Researcher: One phenylalanine on a target helix sits surrounded by nanobody side chains. It belongs to a putative zinc ribbon domain-containing protein from Bacilli.

Target sequence: MAKTPQCQSCGMPMNKPEEFGTEKDGTRSEKFCLKCYENGEWTNPDATFDEFYEISLKGFQESDMSKVGKFFLNKMYTKKFLKKLERWR

Starting nanobody: QLQLVESGGGLVQAGGSLRLSCTASGSVDVSGWFRQGPGKEREFVAVINWLDGKTYYVDSVKGRFTISRDNAKNTLYLQMNSLKSEDTAVYYCAAMSRILGGKVYWGKGTRVTVSS

Folding the sequences together gives this model.
Amino acid sequence: MAKTPQCQSCGMPMNKPEEFGTEKDGTRSEKFCLKCYENGEWTNPDATFDEFYEISLKGFQESDMSKVGKFFLNKMYTKKFLKKLERWR
Amino acid sequence: QLQLVESGGGLVQAGGSLRLSCTASGSVDVSGWFRQGPGKEREFVAVINWLDGKTYYVDSVKGRFTISRDNAKNTLYLQMNSLKSEDTAVYYCAAMSRILGGKVYWGKGTRVTVSS
Repeated sequence: MAKTPQCQSCGMPMNKPEEFGTEKDGTRSEKFCLKCYENGEWTNPDATFDEFYEISLKGFQESDMSKVGKFFLNKMYTKKFLKKLERWR
Repeated sequence: QLQLVESGGGLVQAGGSLRLSCTASGSVDVSGWFRQGPGKEREFVAVINWLDGKTYYVDSVKGRFTISRDNAKNTLYLQMNSLKSEDTAVYYCAAMSRILGGKVYWGKGTRVTVSS
């Protein structure tokens, strides 16, 4: 029943240590993925929420997810979902 | 591993109703129904976002089918009214426990036969 941790910025599941971002001291973040969080800072600090949402959605649509998974993504990856993640609360 | 168990299928006359159920072994963010008719590819029927309750349906079932969920029971429902012979199919529950990057889990299916 334990769920895979998900990035608190973009929602990406993090299955492997290298998928986690890095803190200022180089250790792995416990909350954010490598694409969102590096060296203790946001990789995209100037993006608005709306800009970040569109980029993230597009990135996931272009991933190697299954066809049904991408179909569900188009219905579920909403601004409301993303606003519940720690970064955007 | 998320497990999904469907029930509620059966034989029904055209114009009749059935309610399908799908119980998940754990929490889900999205679940829905697909169906596969004889000699056809599996097609989307309906989906519900468990986080905001939003639903989507294929056009051919709008107004006749209603998808819903019971969060306390981890159970997904499909109320099927005004059934037609073209609704005959094996109905599959599908779910994702996380909205992104997670596996899509499938039930074994429940057979619905609509006689004319």

Modeller: That is target Phe72, numbering each chain sequentially rather than by an antibody scheme. Binder Val30, Phe34, Val47, Ala94 and Met96 all lie against it. The structures and binding effects here are computed, and only experiments could confirm them. Each variant is compared with the parent sequence, meaning the best design so far.

Researcher: What does D52Q+R98S do to the binder?

Modeller: Predicted binding is about the same. In the CDR2 loop, Gln52 keeps Asp52's contact with target Lys80 and adds a hydrogen bond to Thr78. In CDR3, Ser98 removes a positive charge near target Lys3 but loses Arg98's hydrogen bond to target Gln6. These effects may cancel, and neither substitution is kept.

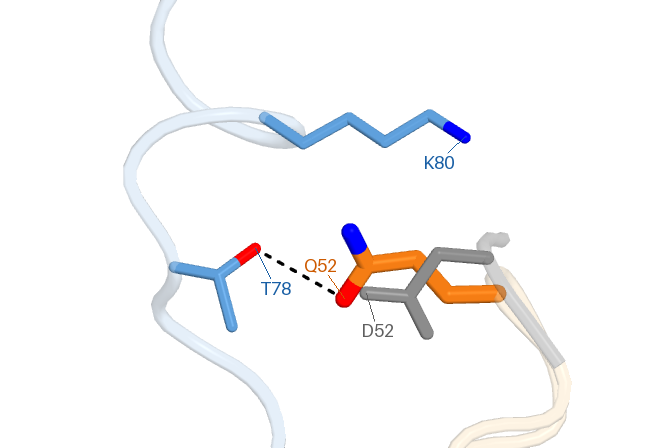
D52Q beside target Thr78 and Lys80, with the old side chain gray, the new one orange and target residues blue. In every panel, a dashed line is a polar contact in that particular model; the text follows the consensus of the predictions, so the two can differ.

Researcher: And G32D+D52I?

Modeller: Predicted affinity decreases. Binder Gly32 only grazes target Phe72, and Asp52 rests against target Lys80. The variant has no reliable pose. A charge beside the phenylalanine could be costly, but its effect cannot be separated from that of D52I.

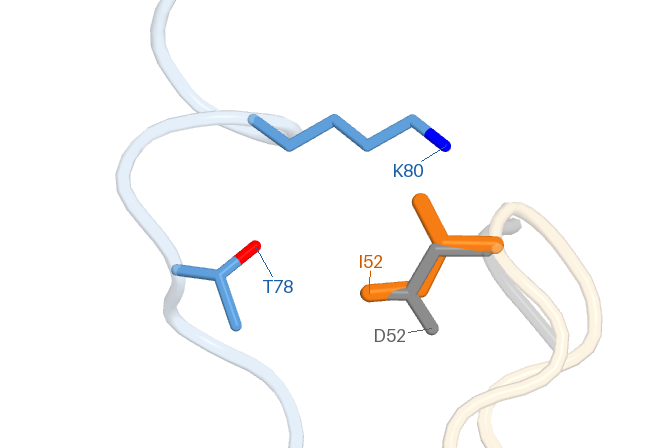
D52I near target Thr78 and Lys80, with the variant laid onto the parent's pose.

Researcher: What about S27D, in CDR1?

Modeller: It is computed to be neutral and is not retained. Serine and aspartate alike hardly reach target Lys3, so the new charge forms no salt bridge. Binder Arg98 gains a hydrogen bond to the backbone of target Thr4, without evident benefit.

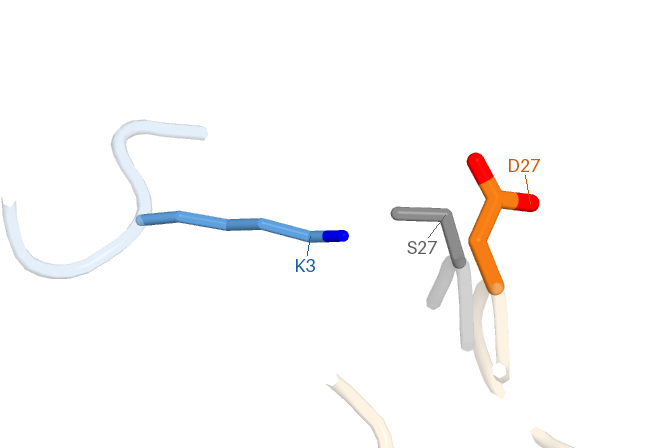
S27D near target Lys3.

Researcher: How does S97Y fare?

Modeller: Predicted affinity hardly moves, so serine stays. The backbone of binder Ser97 hydrogen-bonds to target Lys3, whereas Tyr97 only brushes it. Binder Arg98 again gains a bond to the target Thr4 backbone, which may compensate.

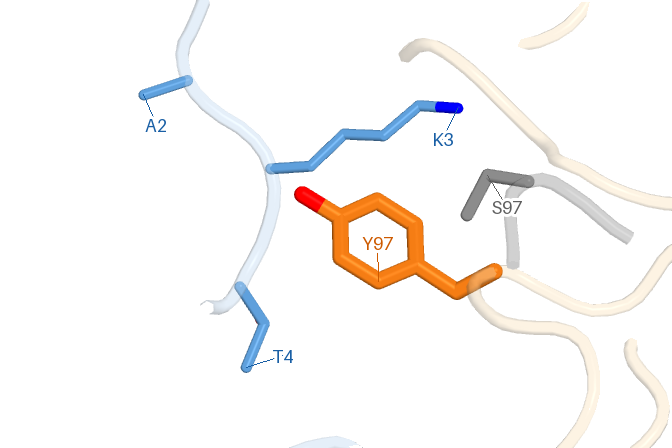
S97Y beside target Ala2, Lys3 and Thr4.

Researcher: What happens with V30L+D52L?

Modeller: This variant is expected to be a weaker binder. In the parent sequence, Val30 fits against target Phe72 and Met76, and Asp52 meets target Lys80. Leucine adds bulk at one position and removes a charge at the other, but the pose is too uncertain to say which matters.

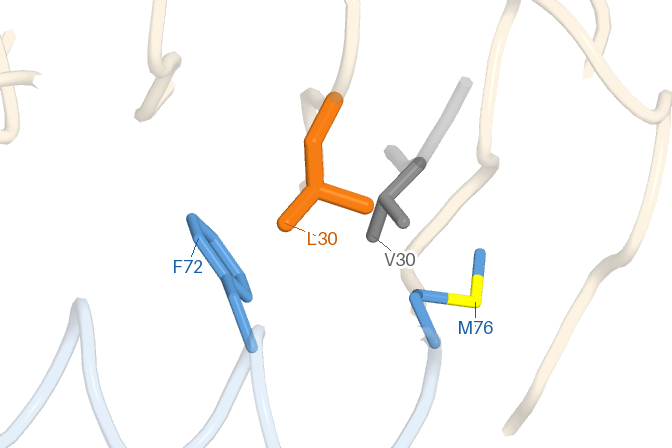
V30L with target Phe72 and Met76.

Researcher: And L100V+V104R, both in CDR3?

Modeller: Predicted binding is weaker. Binder Leu100 contacts target Gly11, Phe60, Leu73 and Tyr77, while Val104 covers target Val68. Shortening one side chain and charging the other plausibly suits this nonpolar surface poorly, though no dependable pose supports that reading.

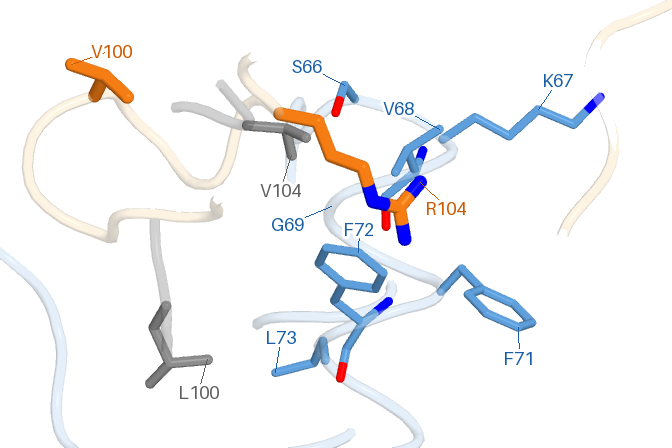
L100V+V104R laid onto the parent's pose, near target Val68, Phe71, Phe72 and Leu73.

Researcher: What does V47E+Y56Q do?

Modeller: It is expected to hurt. These positions flank CDR2, with Val47 against target Phe72 and Lys75, and Tyr56 along the same lysine. Glutamate might pair with lysine, but would also bring charge against a nonpolar ring. The variant's placement is unresolved, so that remains conjecture.

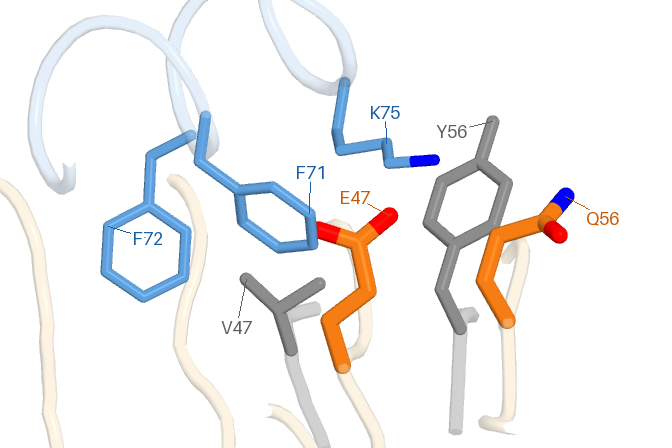
V47E+Y56Q with target Phe71, Phe72 and Lys75.

Researcher: How about Y56I+I99W?

Modeller: Predicted binding is similar, although an unreliable pose makes that doubtful. Binder Tyr56 originally meets target Lys75, and Ile99 meets target Met76, Tyr77 and Phe81. Both replacements are hydrophobic, but their contacts are unknown. The starting design is still the parent sequence.

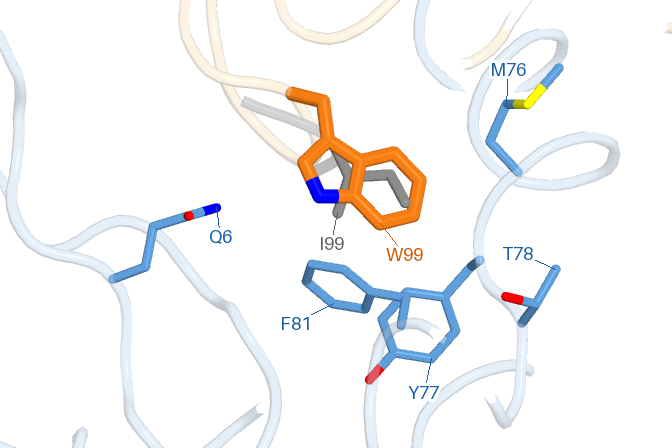
I99W near target Gln6, Met76, Tyr77, Thr78 and Phe81.

Researcher: What about R98W?

Modeller: Predicted affinity increases greatly, and this becomes the parent sequence. Binder Arg98 hydrogen-bonds to target Gln6 but sits near the like charge of Lys3. Trp98 instead lies against target Pro13, Phe60, Leu73, Met76 and Phe81. Covering that hydrophobic patch probably explains the gain, since the Ser98 variant also removes the charge yet shows no improvement.

The pose shifts too. Binder Val47 reaches target Phe71, Leu51 reaches target Lys80, and Asn49 trades contact with target Met76 for a hydrogen bond to the Lys75 backbone. Binder Ile99 and Leu100 leave target Phe81 and Gly11, respectively, and now face the target's N-terminus.

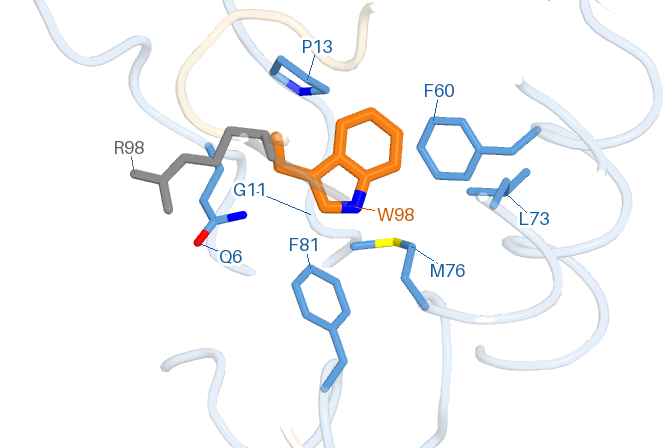
R98W with target Gln6, Pro13, Phe60, Leu73, Met76 and Phe81.

Researcher: What does I99S do on that background?

Modeller: Computed binding is essentially unchanged, so isoleucine stays. Either residue touches target Lys3 and hydrogen-bonds through its backbone to Thr4, which may explain why the side chain matters little. Binder Leu100 loses contact with target Met1 at no apparent cost.

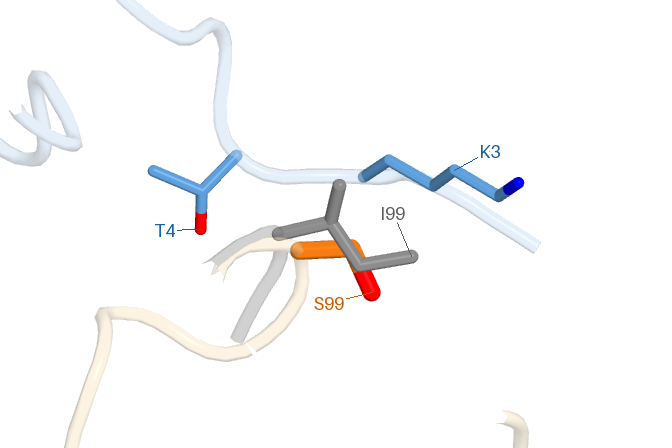
I99S beside target Lys3 and Thr4.

Researcher: And M96Y+V104M?

Modeller: Predicted binding is far weaker. Binder Met96 touches target Gly69 and Phe72, while Tyr96 touches Phe72, Leu73 and Met76. Binder Met104 keeps valine's contacts with target Val68 and Phe72 and adds Gly69. The contacts alone do not explain the loss, though larger side chains may fit poorly against this helix.

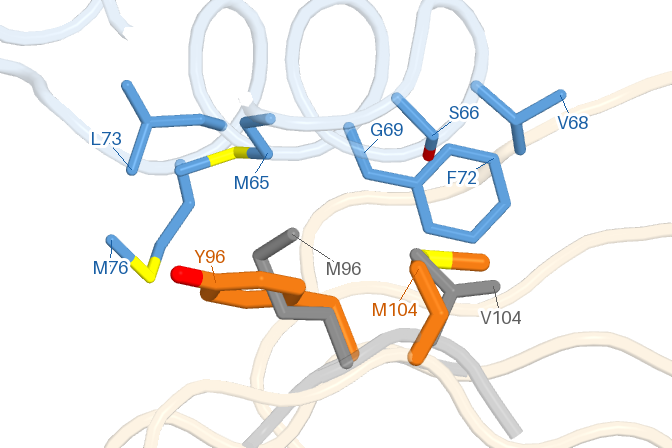
M96Y+V104M with target Val68, Gly69, Phe72, Leu73 and Met76.

Researcher: How does D29M come out?

Modeller: It is computed to be strongly unfavorable. In CDR1, Asp29 touches target Met76, and methionine extends to Phe81 as well. However, binder Ile99 loses its backbone-to-backbone hydrogen bond with target Thr4, and Leu100 leaves target Met1. The added nonpolar contact may come at the expense of CDR3's fit.

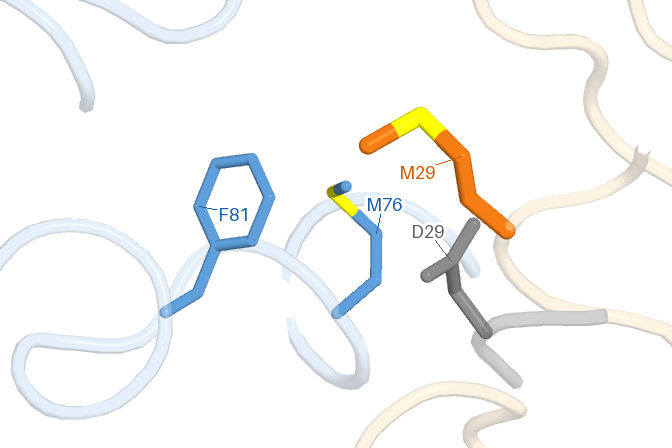
D29M beside target Met76 and Phe81.

Researcher: What about W98M+L100Y?

Modeller: This is expected to be a stronger binder, and both substitutions carry forward. Binder Met98 retains tryptophan's contacts with target Pro13, Phe60, Leu73 and Met76, giving up Phe81. Leu100 touches target Met1, whereas Tyr100 only skims Lys3 and Thr4. Flexible methionine may settle into the patch more easily, but neither substitution can be credited alone.

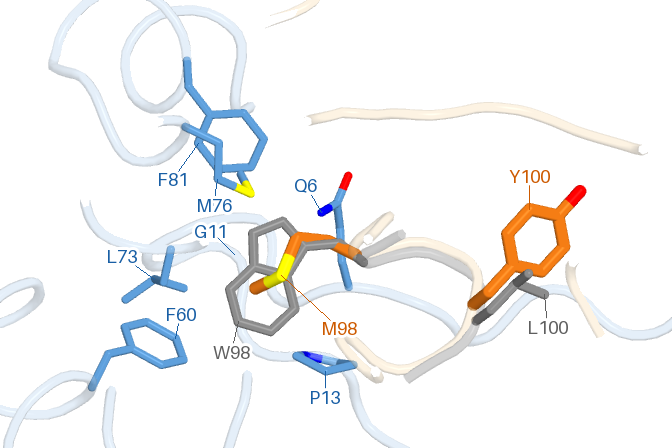
W98M+L100Y with target Pro13, Phe60, Leu73, Met76 and Phe81.

Researcher: And G101L?

Modeller: Predicted affinity stays level, and glycine remains. Binder Gly101 scarcely meets target Thr4, Pro13 and Asn15, while leucine reaches Phe60. Binder Met98 adds target Gln6, Gly11 and Tyr77, but Ile99 loses both target Lys3 and the backbone bond to Thr4. One part of the loop seems to gain what another loses.

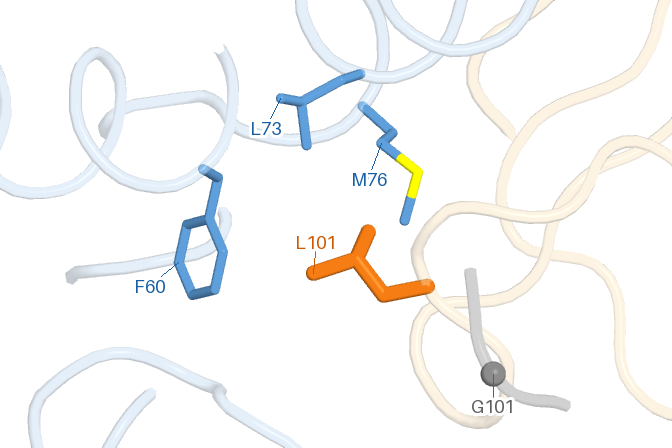
G101L near target Phe60, Leu73 and Met76, with the old binder laid onto the new pose.

Researcher: What happens with D29S+M96F?

Modeller: Predicted affinity decreases sharply. In the parent sequence, Met96 lies against target Phe72, Leu73 and Met76, and Asp29 also touches Met76. The variant docks differently, with Phe96 on target Gly59 and Phe60, and Ser29 just reaching target Met12 and Pro13. Together with the Tyr96 variant, this suggests that a ring fits badly at 96, although both carry a second substitution.

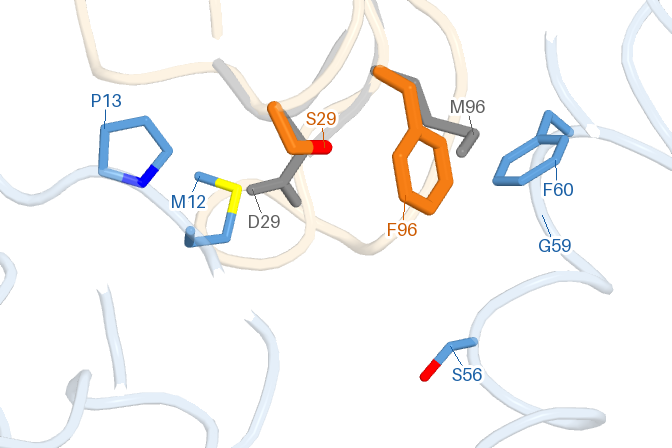
D29S+M96F near target Met12, Pro13, Gly59 and Phe60, with the old binder laid onto the new pose.

Researcher: How about G101M+G102N?

Modeller: No real change in binding is predicted, so both glycines stay. Met101 makes fuller contact than glycine, against target Pro13 and Phe60, while position 102 remains marginal near target Met65. Smaller gains appear elsewhere, but binder Met98 loses target Phe60, and Ile99 loses target Lys3 and the Thr4 backbone bond. This looks like another even exchange.

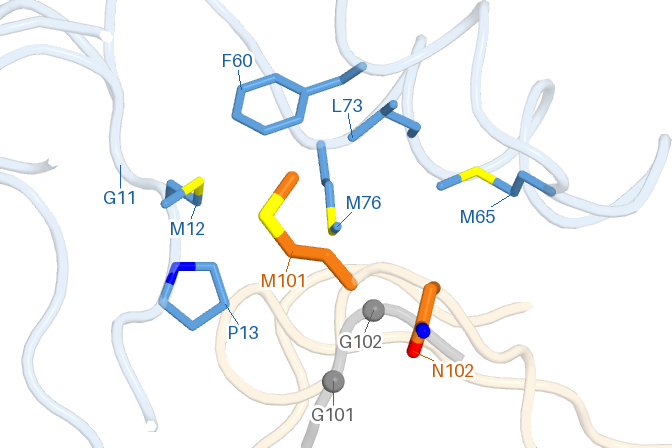
G101M+G102N near target Pro13, Phe60 and Met65, with the old binder laid onto the new pose.

Researcher: What does S31A+I99S do?

Modeller: Predicted binding is stronger, making this the parent sequence. Binder position 31 only grazes target Phe72 either way. Ser99 preserves the contact with target Lys3 and the backbone bond to Thr4, while binder Met98 adds target Gln6. These small differences do not clearly explain the gain. I99S alone is neutral on an earlier background, which hints at a role for Ala31 without isolating it.

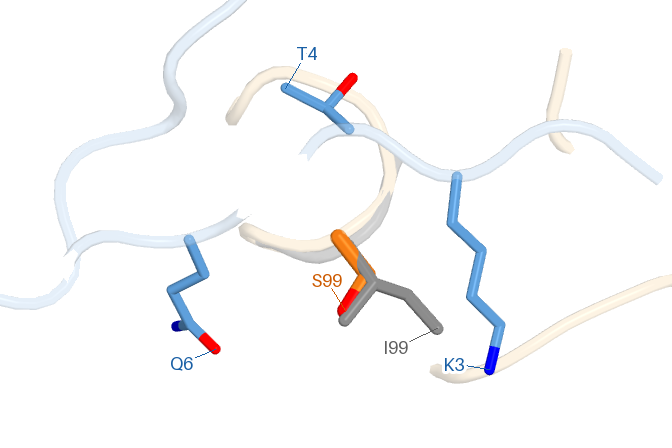
I99S beside target Lys3, Thr4 and Gln6.

Researcher: And D29S+L51D?

Modeller: The pair is computed to be unfavorable. Binder Leu51 lies against target Lys80, Phe81 and Lys84. Aspartate forms salt bridges with both lysines but leaves the ring, and exposed salt bridges may not repay lost nonpolar packing. Binder Ser29 also retains little of Asp29's contact with target Met76, Met96 loses that methionine, and Met98 loses target Phe60, so the cause could be shared.

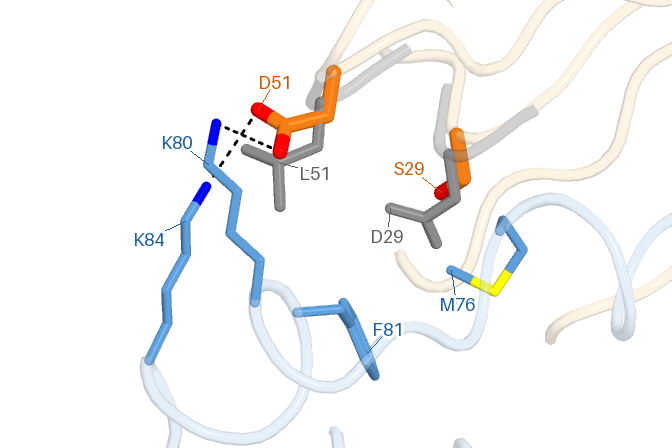
D29S+L51D with target Met76, Lys80, Phe81 and Lys84.

Researcher: What about N49L+L51E?

Modeller: It is expected to hurt considerably. Binder Leu49 touches target Lys75 and Met76 but cannot make asparagine's hydrogen bond to the Lys75 backbone. Glu51 forms a salt bridge with target Lys84 while giving up leucine's contacts with Lys80 and Phe81, and binder Met98 loses target Met76. The missing bond and the lost packing could both contribute.

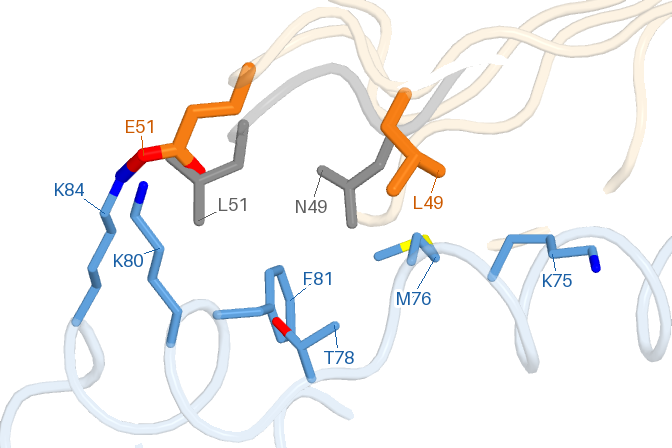
N49L+L51E with target Lys75, Met76, Lys80, Phe81 and Lys84.

Researcher: Which design ranks highest overall?

Modeller: The one carrying S31A+R98M+I99S+L100Y. Its predicted binding is far stronger than the starting design's, and its interface is modelled with confidence.

Final sequence: QLQLVESGGGLVQAGGSLRLSCTASGSVDVAGWFRQGPGKEREFVAVINWLDGKTYYVDSVKGRFTISRDNAKNTLYLQMNSLKSEDTAVYYCAAMSMSYGGKVYWGKGTRVTVSS

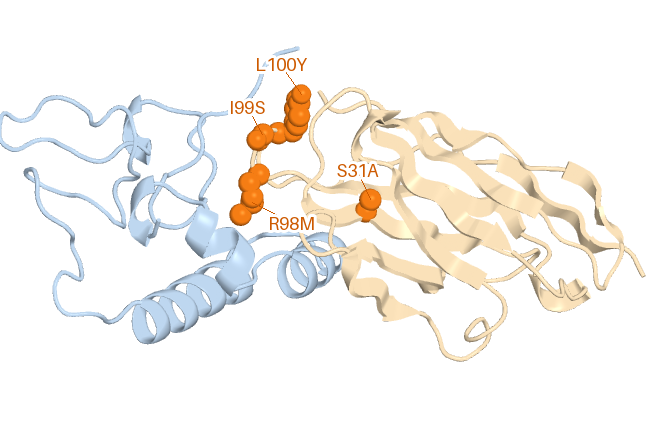
The final complex, with the target pale blue, the binder pale orange and side chains that differ from the start as orange spheres.

Researcher: So what does this target want from a binder?

Modeller: The predictions favor a close nonpolar fit around target Phe72 and its helical neighbors Val68, Phe71 and Met76. Binder Val30, Phe34, Phe44, Val47, Ala94, Met96, Val104 and Trp106 provide it. The clearest single preference is a sizeable hydrophobic side chain at binder position 98, reaching target Pro13, Phe60 and Met76. Tryptophan serves there, and the best design uses methionine.

Around that core, they favor keeping binder Asp29 beside target Met76, Asn49 bonded to the target Lys75 backbone, and Leu51 against target Lys80, Phe81 and Lys84. Binder position 99 bonds to target Thr4 through its backbone and accepts serine or isoleucine. Ala31 and Tyr100 belong to favorable pairs, with their individual roles unresolved.

The predictions argue against methionine at 29 and, on evidence from paired substitutions only, against aromatic rings at 96, acidic residues at 51, and new charges at 32, 47 or 104. Added contacts bring no predicted benefit in several variants that also give up existing packing or backbone hydrogen bonds.